The target was Transcriptional regulator, AbiEi antitoxin, Type IV TA system.

Target sequence: MQKVEGLRSKLRKGRAYRREDLAQWSTSIDRHLSQLVEEGILKKLAQGLYYVPKPSAFGPTPPDENEVIKTYLKGDDFLVVSPNYYNSLGLGATQLYNRKRIYNHKKHEDVKLGNKVYEFRRKPKFPKKLSREYLVVDLLNNLKYLAEDEQMILENLQKNIDTFEAKTLQANAQRYGTIRTKKILQQMR

Starting minibinder sequence: MTLLESLKELAKIGKENGFSKEEIIEKGEEIAKEFLAKKKGVDPKTYTLTKEEKELFKKYWDYYID

In silico complex, binder last:
């Protein structure tokens, strides 16, 4: 019987771990995980997903979001898009959303990881990093699913279309836009 | 009242009174500054958060409050 100290010695503060990866260091993994959670050494974020709290000036640090998502997906090929980022475009989006959208190639589900609900959406294509031009395309792709005034957003976009780099916006629309999004943007030029 | 409880109450009251998210977070940072100053035993009026502490506060707020 492997002792829990062997597992504890592998854990690093501030890191997230999958049960399946931790099982390589324990023959009694479920018992050891239950013990470490009870002791406060681990926090359970979801079934089979844990993190090691790190003390900080304000209390235990939250788990690093990219670390959690990377650990959950078993990879780093994903894009985090919050509907709150649409507010930064200055188009009249004002809603506060408590969910983040994760474009990825593996999972299509809504899941709570720790204190946050994540909307994993499987997509064939998405950029490596966000840009204002991509966010406009993404906003338009999702406009009917948002609790926003669609007409006001479209009117504001038309008024402010010149604040976006035209070739970059067109490229993002072609690569990532729905048919409706492409049509909308073509009509505003 | 704990720091977390104070920040949650601030967020509730600020939202109910129509303050922007940015205004609420700015006031929250001031509360966090006072918390740290008291914890370190220094005068809150003259204490300022380091760049690192401000970044940590933002992550703390985003996880526990938002």
């Amino acid at each position: 019987m492997q002792k829990v100290e062997g597992l504890r010695s592998k854990l690093r503060k501030g890191r997230a771990y999958r049960r399946e990866d931790l099982a390589q260091w324990s023959t009694s993994i479920d018992r050891h995980l239950s013990q470490l959670v009870e002791e406060g050494i681990l926090k359970k974020l979801a079934q089979g997903l844990y993190y090691v709290p790190k003390p900080s000036a304000f209390g235990p640090t939250p788990p690093d979001e990219n670390e959690v998502i990377k650990t959950y997906l078993k990879g780093d090929d994903f894009l985090v898009v919050s509907p709150n980022y649409y507010n930064s475009l200055g188009l009249g989006a004002t809603q506060l959303y408590n969910r983040k959208r994760i474009y990825n190639h593996k999972k299509h589900e809504d899941v709570k990881l720790g204190n946050k609900v994540y909307e994993f959406r499987r997509k064939p294509k998405f950029p490596k990093k966000l840009s204002r031009e991509y966010l406009v395309v993404d906003l338009l792709n999702n406009l009917k699913y948002l609790a926003e005034d669609e007409q006001m957003i479209l009117e504001n976009l038309q008024k402010n279309i010149d604040t976006f780099e035209a070739k970059t916006l067109q490229a993002n629309a072609q690569r990532y836009g729905t048919i409706r999004t492409k049509k909308i943007l073509q009509q505003m030029r | 009242m704990t720091l977390l409880e104070s920040l949650k109450e601030l967020a509730k009251i600020g939202k109910e009174n129509g303050f922007s998210k940015e205004e609420i977070i700015e006031k929250g940072e001031e509360i966090a500054k006072e918390f740290l100053a008291k914890k370190k035993g220094v005068d809150p009026k003259t204490y300022t958060l380091t760049k690192e502490e401000k970044e940590l506060f933002k992550k703390y707020w985003d996880y526990y409050i938002d």

All structures and binding effects were predicted by computation, and none was measured.

## Mutant 1: K21R and F57L

In the starting binder, K21 on helix 2 grazed target L96, and F57 on helix 3 rested against target F58. K21R with F57L left predicted binding about the same, so the starting design remained the current lead. R21 found no steady partner, while L57 still met target F58, suggesting that this contact did not strictly require an aromatic ring.

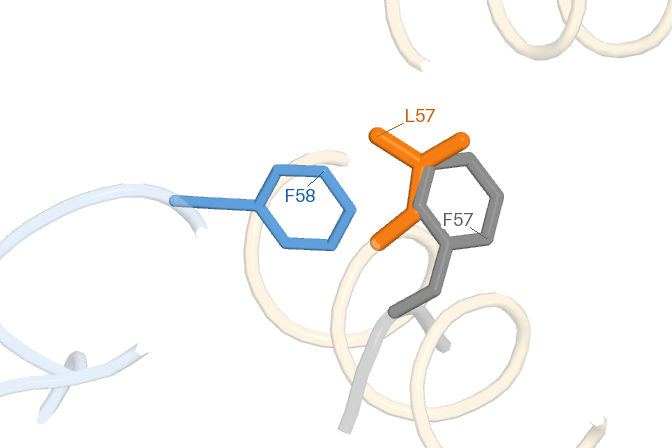
F57L is shown beside target F58, with the old side chain gray, the new one orange and the target in blue. Each close-up shows one of several predicted models, with close polar atoms joined by dashes; the discussion ignores those that don't recur across predictions.

## Mutant 2: A32L and F57H

A32L on helix 2 and F57H replaced two binder residues that both touched target F58. The mutant was a poorer predicted binder and was dropped. It could not be placed reliably on the target. Crowding by leucine or the greater polarity of histidine may have disturbed the hydrophobic surroundings of the target ring.

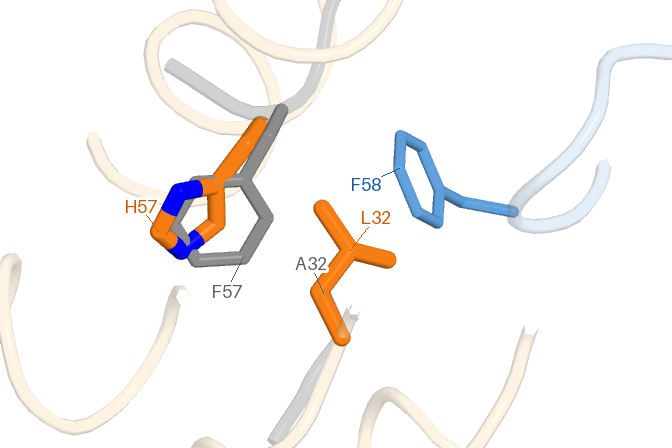
A32L and F57H are shown near target F58, with the mutant laid onto the earlier design's pose.

## Mutant 3: A32L and Y60A

A32L was next paired with Y60A on helix 3, where the binder's tyrosine also lay against target F58. The pair was predicted to weaken binding and was not kept. No dependable binding orientation emerged. One substitution added bulk beside the target ring and the other removed it, and either could have spoiled the fit.

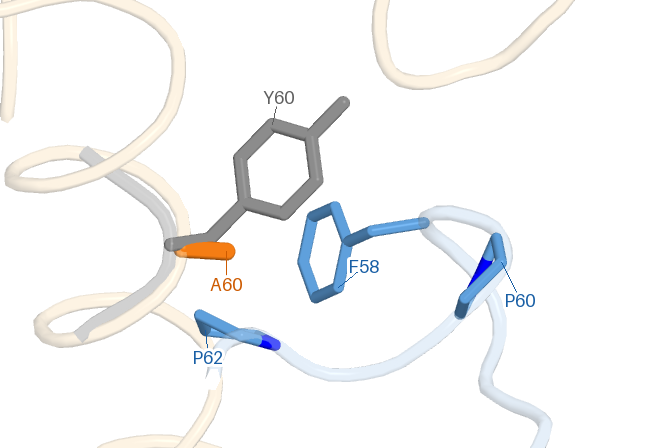
Y60A is shown with target F58, P60 and P62.

## Mutant 4: K21R and K59L

K21R and K59L replaced two lightly engaged binder lysines, K21 near target L96 and K59, on helix 3, near target P62. This mutant was a better predicted binder and became the current lead. L59 settled against target P62, a plausible match between nonpolar side chains, while R21 had no stable contact.

The binder also shifted. Its Y60 gained contact with target P62 and a hydrogen bond to the backbone of target P60, a bond that binder Y64 lost. The backbone of binder Y63 bonded to target K116. These contacts pointed toward K59L, but neither substitution was tested alone.

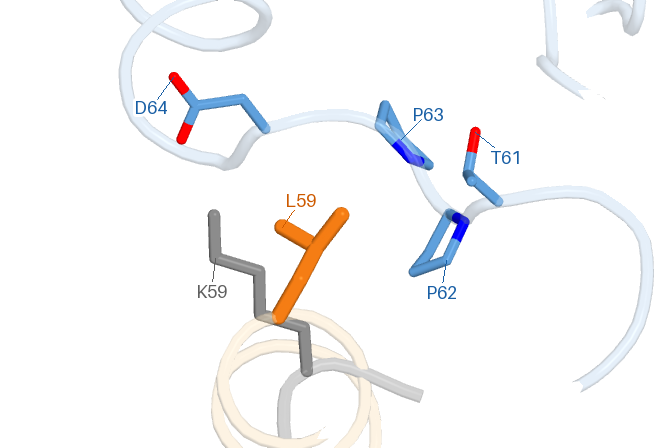
K59L is shown with target T61, P62, P63 and D64.

## Mutant 5: A32V and Y60L

A32V and Y60L altered two binder residues adjoining target F58. In the current lead, Y60 also touched target T61 and P62 and hydrogen-bonded to the target backbone at F58, G59 and P60. Predicted binding weakened greatly, and the mutant was discarded. Its position on the target was uncertain. Leucine may have covered too little of the loop, or the branched valine may have crowded it.

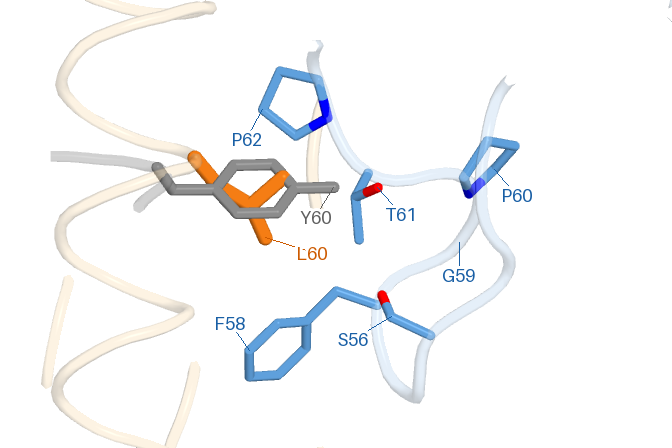
Y60L is shown with target S56 and F58 through P62.

## Mutant 6: Y60K and D62A

Y60K replaced the same loop-binding tyrosine, and D62A removed a helix 3 carboxylate that brushed target K100 and K116. The result was a far poorer predicted binder, leaving the current lead unchanged. No reliable complex was obtained. A flexible, charged lysine probably suited the phenylalanine and proline surface badly, although lost attraction to the target lysines could also have mattered.

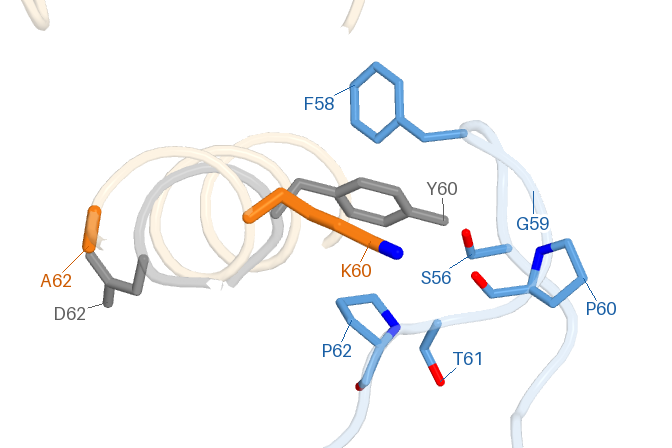
Y60K and D62A are shown with target S56 and F58 through P62, with the mutant laid onto the earlier design's pose.

## Mutant 7: F57M

F57M alone changed one of the binder rings touching target F58. It was predicted to weaken binding and was rejected. The new contacts could not be assigned with confidence. Because leucine had been tolerated in mutant 1, side-chain shape or methionine's flexibility seemed a likelier cause than loss of aromaticity.

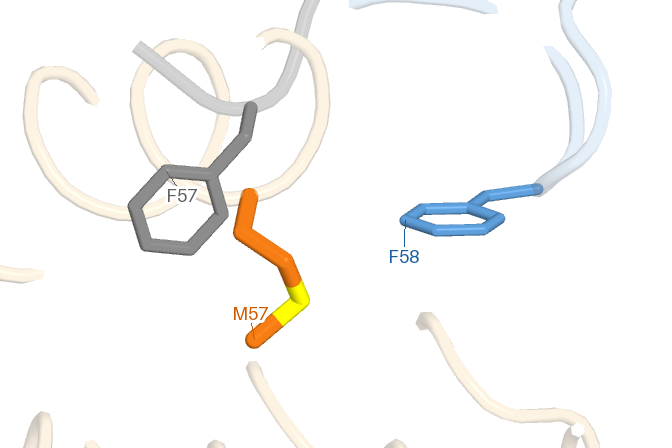
F57M is shown beside target F58.

## Mutant 8: Y60T and I65S

Y60T and I65S put small polar residues on helix 3, where Y60 lay along the target's F58–P62 loop and I65 skimmed target N84. Binding was predicted to be much weaker, and neither was retained. The mutant had no well-defined placement. Loss of the ring at position 60 was again a plausible cause, though each such loss had come with a second substitution.

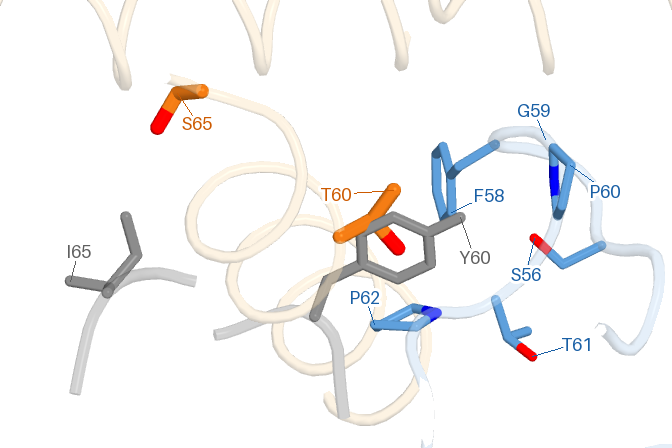
Y60T and I65S are shown with target S56 and F58 through P62.

## Mutant 9: E53L and L56E

E53L and L56E swapped a charged and a nonpolar residue on helix 3. Binder E53 had only grazed target F58, whereas L56 sat against target S56 and F58. This poorer predicted binder did not replace the current lead. Without a trustworthy model of the complex, the contacts offered no explanation.

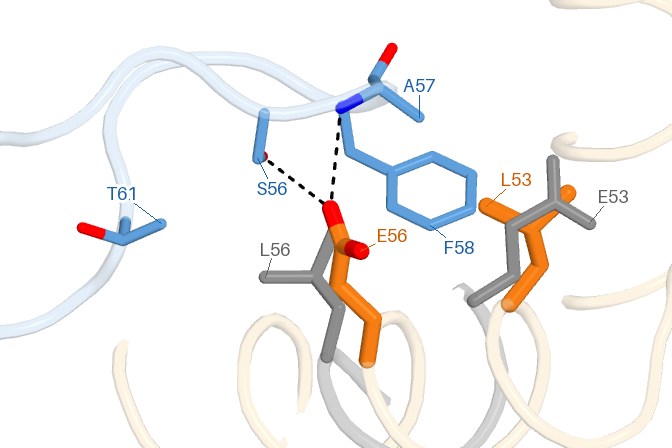
L56E and E53L are shown with target S56, A57, F58 and T61.

## Mutant 10: L56E

L56E was then made alone, replacing the leucine beside target S56 and F58. It was predicted to strengthen binding, and the mutant became the current lead. E56 kept both contacts and added a hydrogen bond to the backbone of target A57. Binder E53 gained contact with target A57, and the backbone of binder D66 bonded to target S82. Binder K39 lost its bond to target A57, and binder L59 its packing against target P62.

Glutamate probably suited this site because its methylene groups preserved packing while its carboxylate reached the backbone. The comparison also implicated E53L in the result for mutant 9.

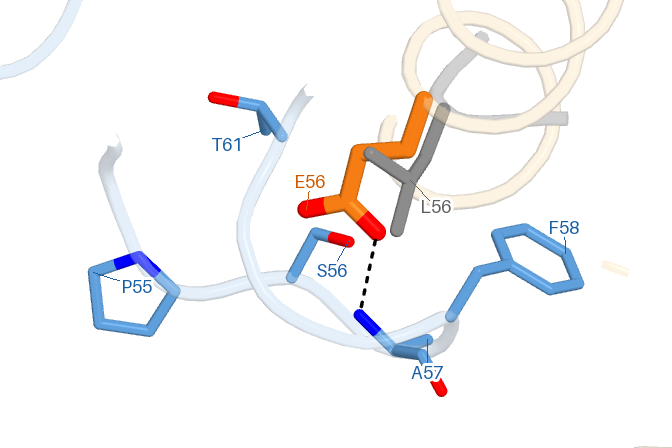
L56E is shown with target P55, S56, A57, F58 and T61.

## Mutant 11: K15R and Y60F

K15R changed a helix 1 lysine that touched target N87, T94 and L96 and bonded to the backbone of target Q95. Y60F removed the hydroxyl from a ring then resting on target F58 and P62. Together they gave a better predicted binder, which became the current lead.

R15 kept the lysine's contacts except target T94, and F60 added target T61. Binder R21 bonded to target S88, binder K39 regained its bond to target A57, and binder L59 met target T61. Binder E53 lost contact with target A57, and binder Y63 lost a bond to the backbone of target N115. The hydroxyl at position 60 thus appeared dispensable when the ring remained, although this pair could not apportion the gain.

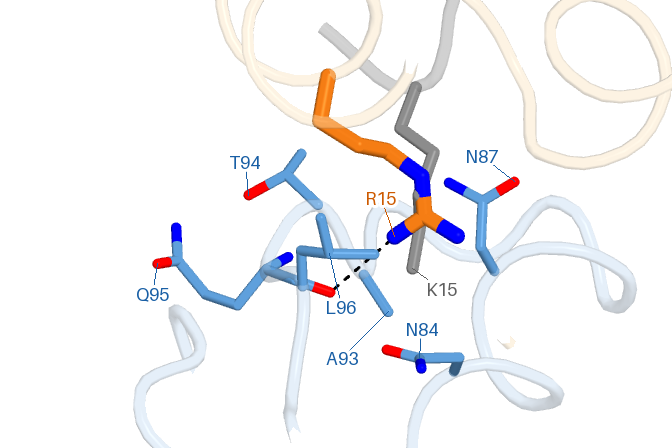
K15R is shown with target N84, N87 and A93 through L96.

## Mutant 12: E56L

E56L restored leucine where the binder's glutamate touched target S56 and F58 and bonded to the backbone of target A57. The reversion was predicted to weaken binding, so E56 stayed. Leucine preserved the packing but could not make the hydrogen bond, supporting a role for the carboxylate. Binder R21 and E22 also lost their bonds to target S88.

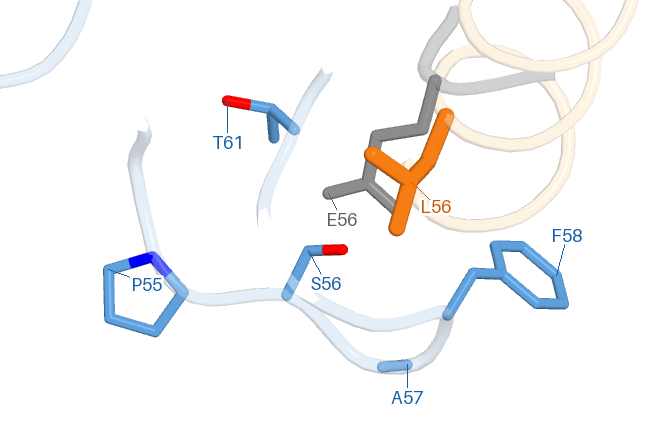
E56L is shown with target P55, S56, A57, F58 and T61.

## Mutant 13: K12I and R21T

K12I replaced a helix 1 lysine in marginal contact with target L96. R21T shortened an arginine that lay against target Y85 and N87 and bonded to target S88 and, through its backbone, N87. The mutant was a poorer predicted binder and was set aside.

T21 kept only the backbone bond. Binder R15 and E22 lost their bonds to target Q95 and S88, respectively, while helix 3 gained contacts with target G59, N115 and K116. Threonine probably lacked the reach of arginine, but an effect of K12I was not excluded.

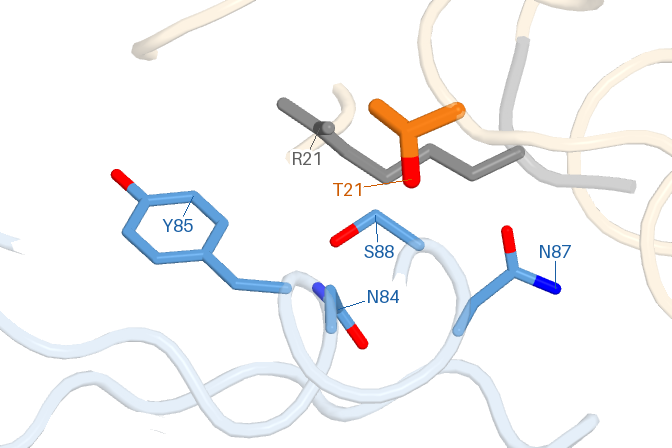
R21T is shown with target N84, Y85, N87 and S88.

## Mutant 14: E56L and I65F

E56L again removed the glutamate beside target S56, A57 and F58, while I65F enlarged a residue lightly touching target N84, L96 and K116. The combination was predicted to weaken binding greatly and was not carried forward.

L56 touched all three loop residues without a hydrogen bond, and the F65 backbone bonded to target N84. Binder R15 traded target L96 for N84, binder R21 lost its packing against target Y85 and N87, and binder D66 met target Y85. The decline exceeded that of E56L alone, suggesting that the bulky phenylalanine disrupted this patch.

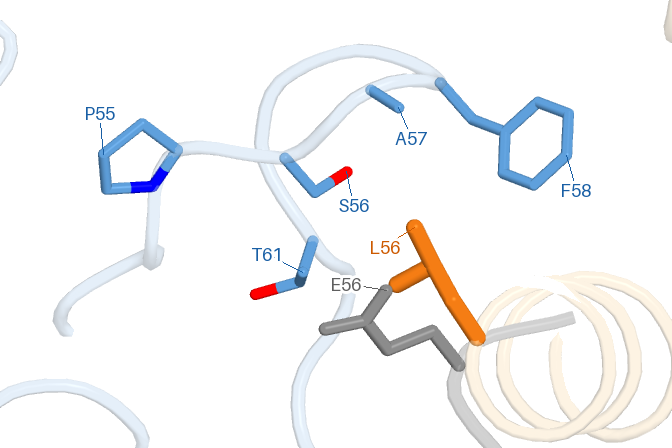
E56L is shown alongside target P55 through F58 and T61.

## Mutant 15: L3Y and K40Y

L3Y replaced a helix 1 leucine adjoining target F58, and K40Y replaced a helix 2 lysine with no persistent target contact. Predicted binding strengthened, making this mutant the current lead. Y3 stayed against target F58, and Y40 just reached target A57. The added rings may have enclosed the loop more fully, but the contacts changed too little to explain the gain or credit either substitution.

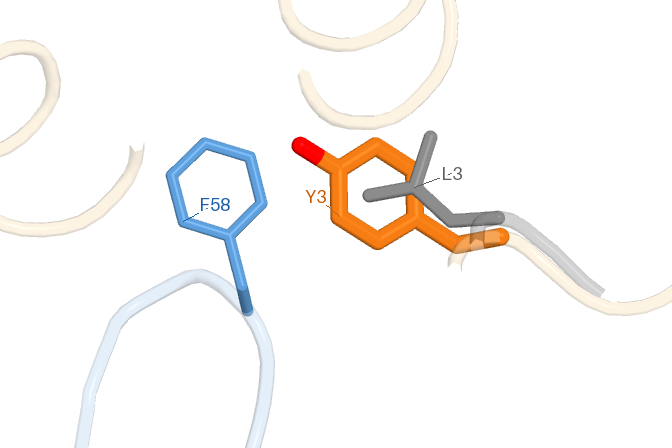
L3Y is shown beside target F58.

## Mutant 16: R15K

R15K reverted the binder arginine that touched target N87 and L96 and bonded to the backbone of target Q95. It yielded a poorer predicted binder, and R15 was retained. K15 kept those contacts and added target T94, but binder R21 lost its bond to target S88. Arginine's advantage may therefore have been indirect, through support of nearby hydrogen bonds.

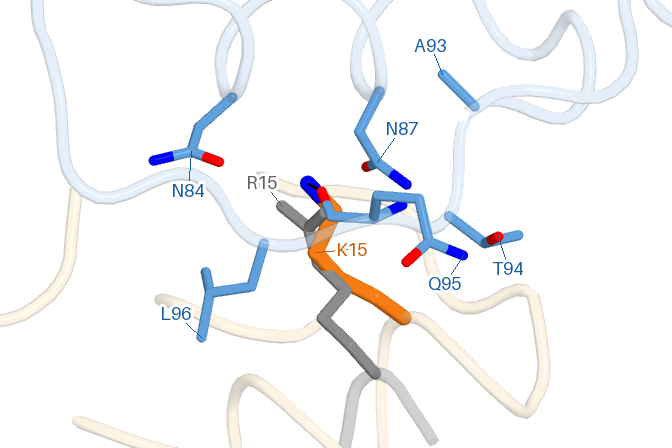
R15K is shown with target N84, N87 and A93 through L96.

## Final design and target preferences

Mutant 15 was the best design overall and a far better predicted binder than the start, with a confidently modelled interface. It carried L3Y, K15R, K21R, K40Y, L56E, K59L and Y60F.

Final sequence: MTYLESLKELAKIGRENGFSREEIIEKGEEIAKEFLAKKYGVDPKTYTLTKEEKEEFKLFWDYYID

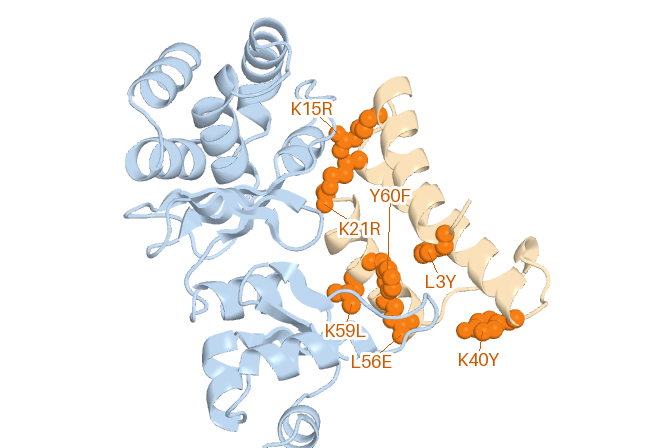
The final complex is shown with the target pale blue, the binder pale orange and side chains that differ from the start as orange spheres.

The predictions favored a largely hydrophobic enclosure for target F58, formed by binder Y3, A32, F35, L36, F57 and F60, with binder L59, F60, Y63 and Y64 covering target P62. At its edge, binder E56 and K39 bonded to the backbone of target A57, and glutamate was preferred to leucine at position 56. A second, more polar patch around target N87, S88 and Q95 favored long hydrogen-bonding side chains, supplied by binder R15, R21 and E22. The backbone of binder D62, Y63 and D66 added bonds to target K100, K116, S82 and N84.

Single substitutions in the binder argued against methionine at 57, leucine at 56 and lysine at 15, and paired comparisons argued against leucine at 53 and phenylalanine at 65. With less certainty, since these changes were never isolated, the predictions also favored keeping position 32 small, position 21 long and position 60 aromatic.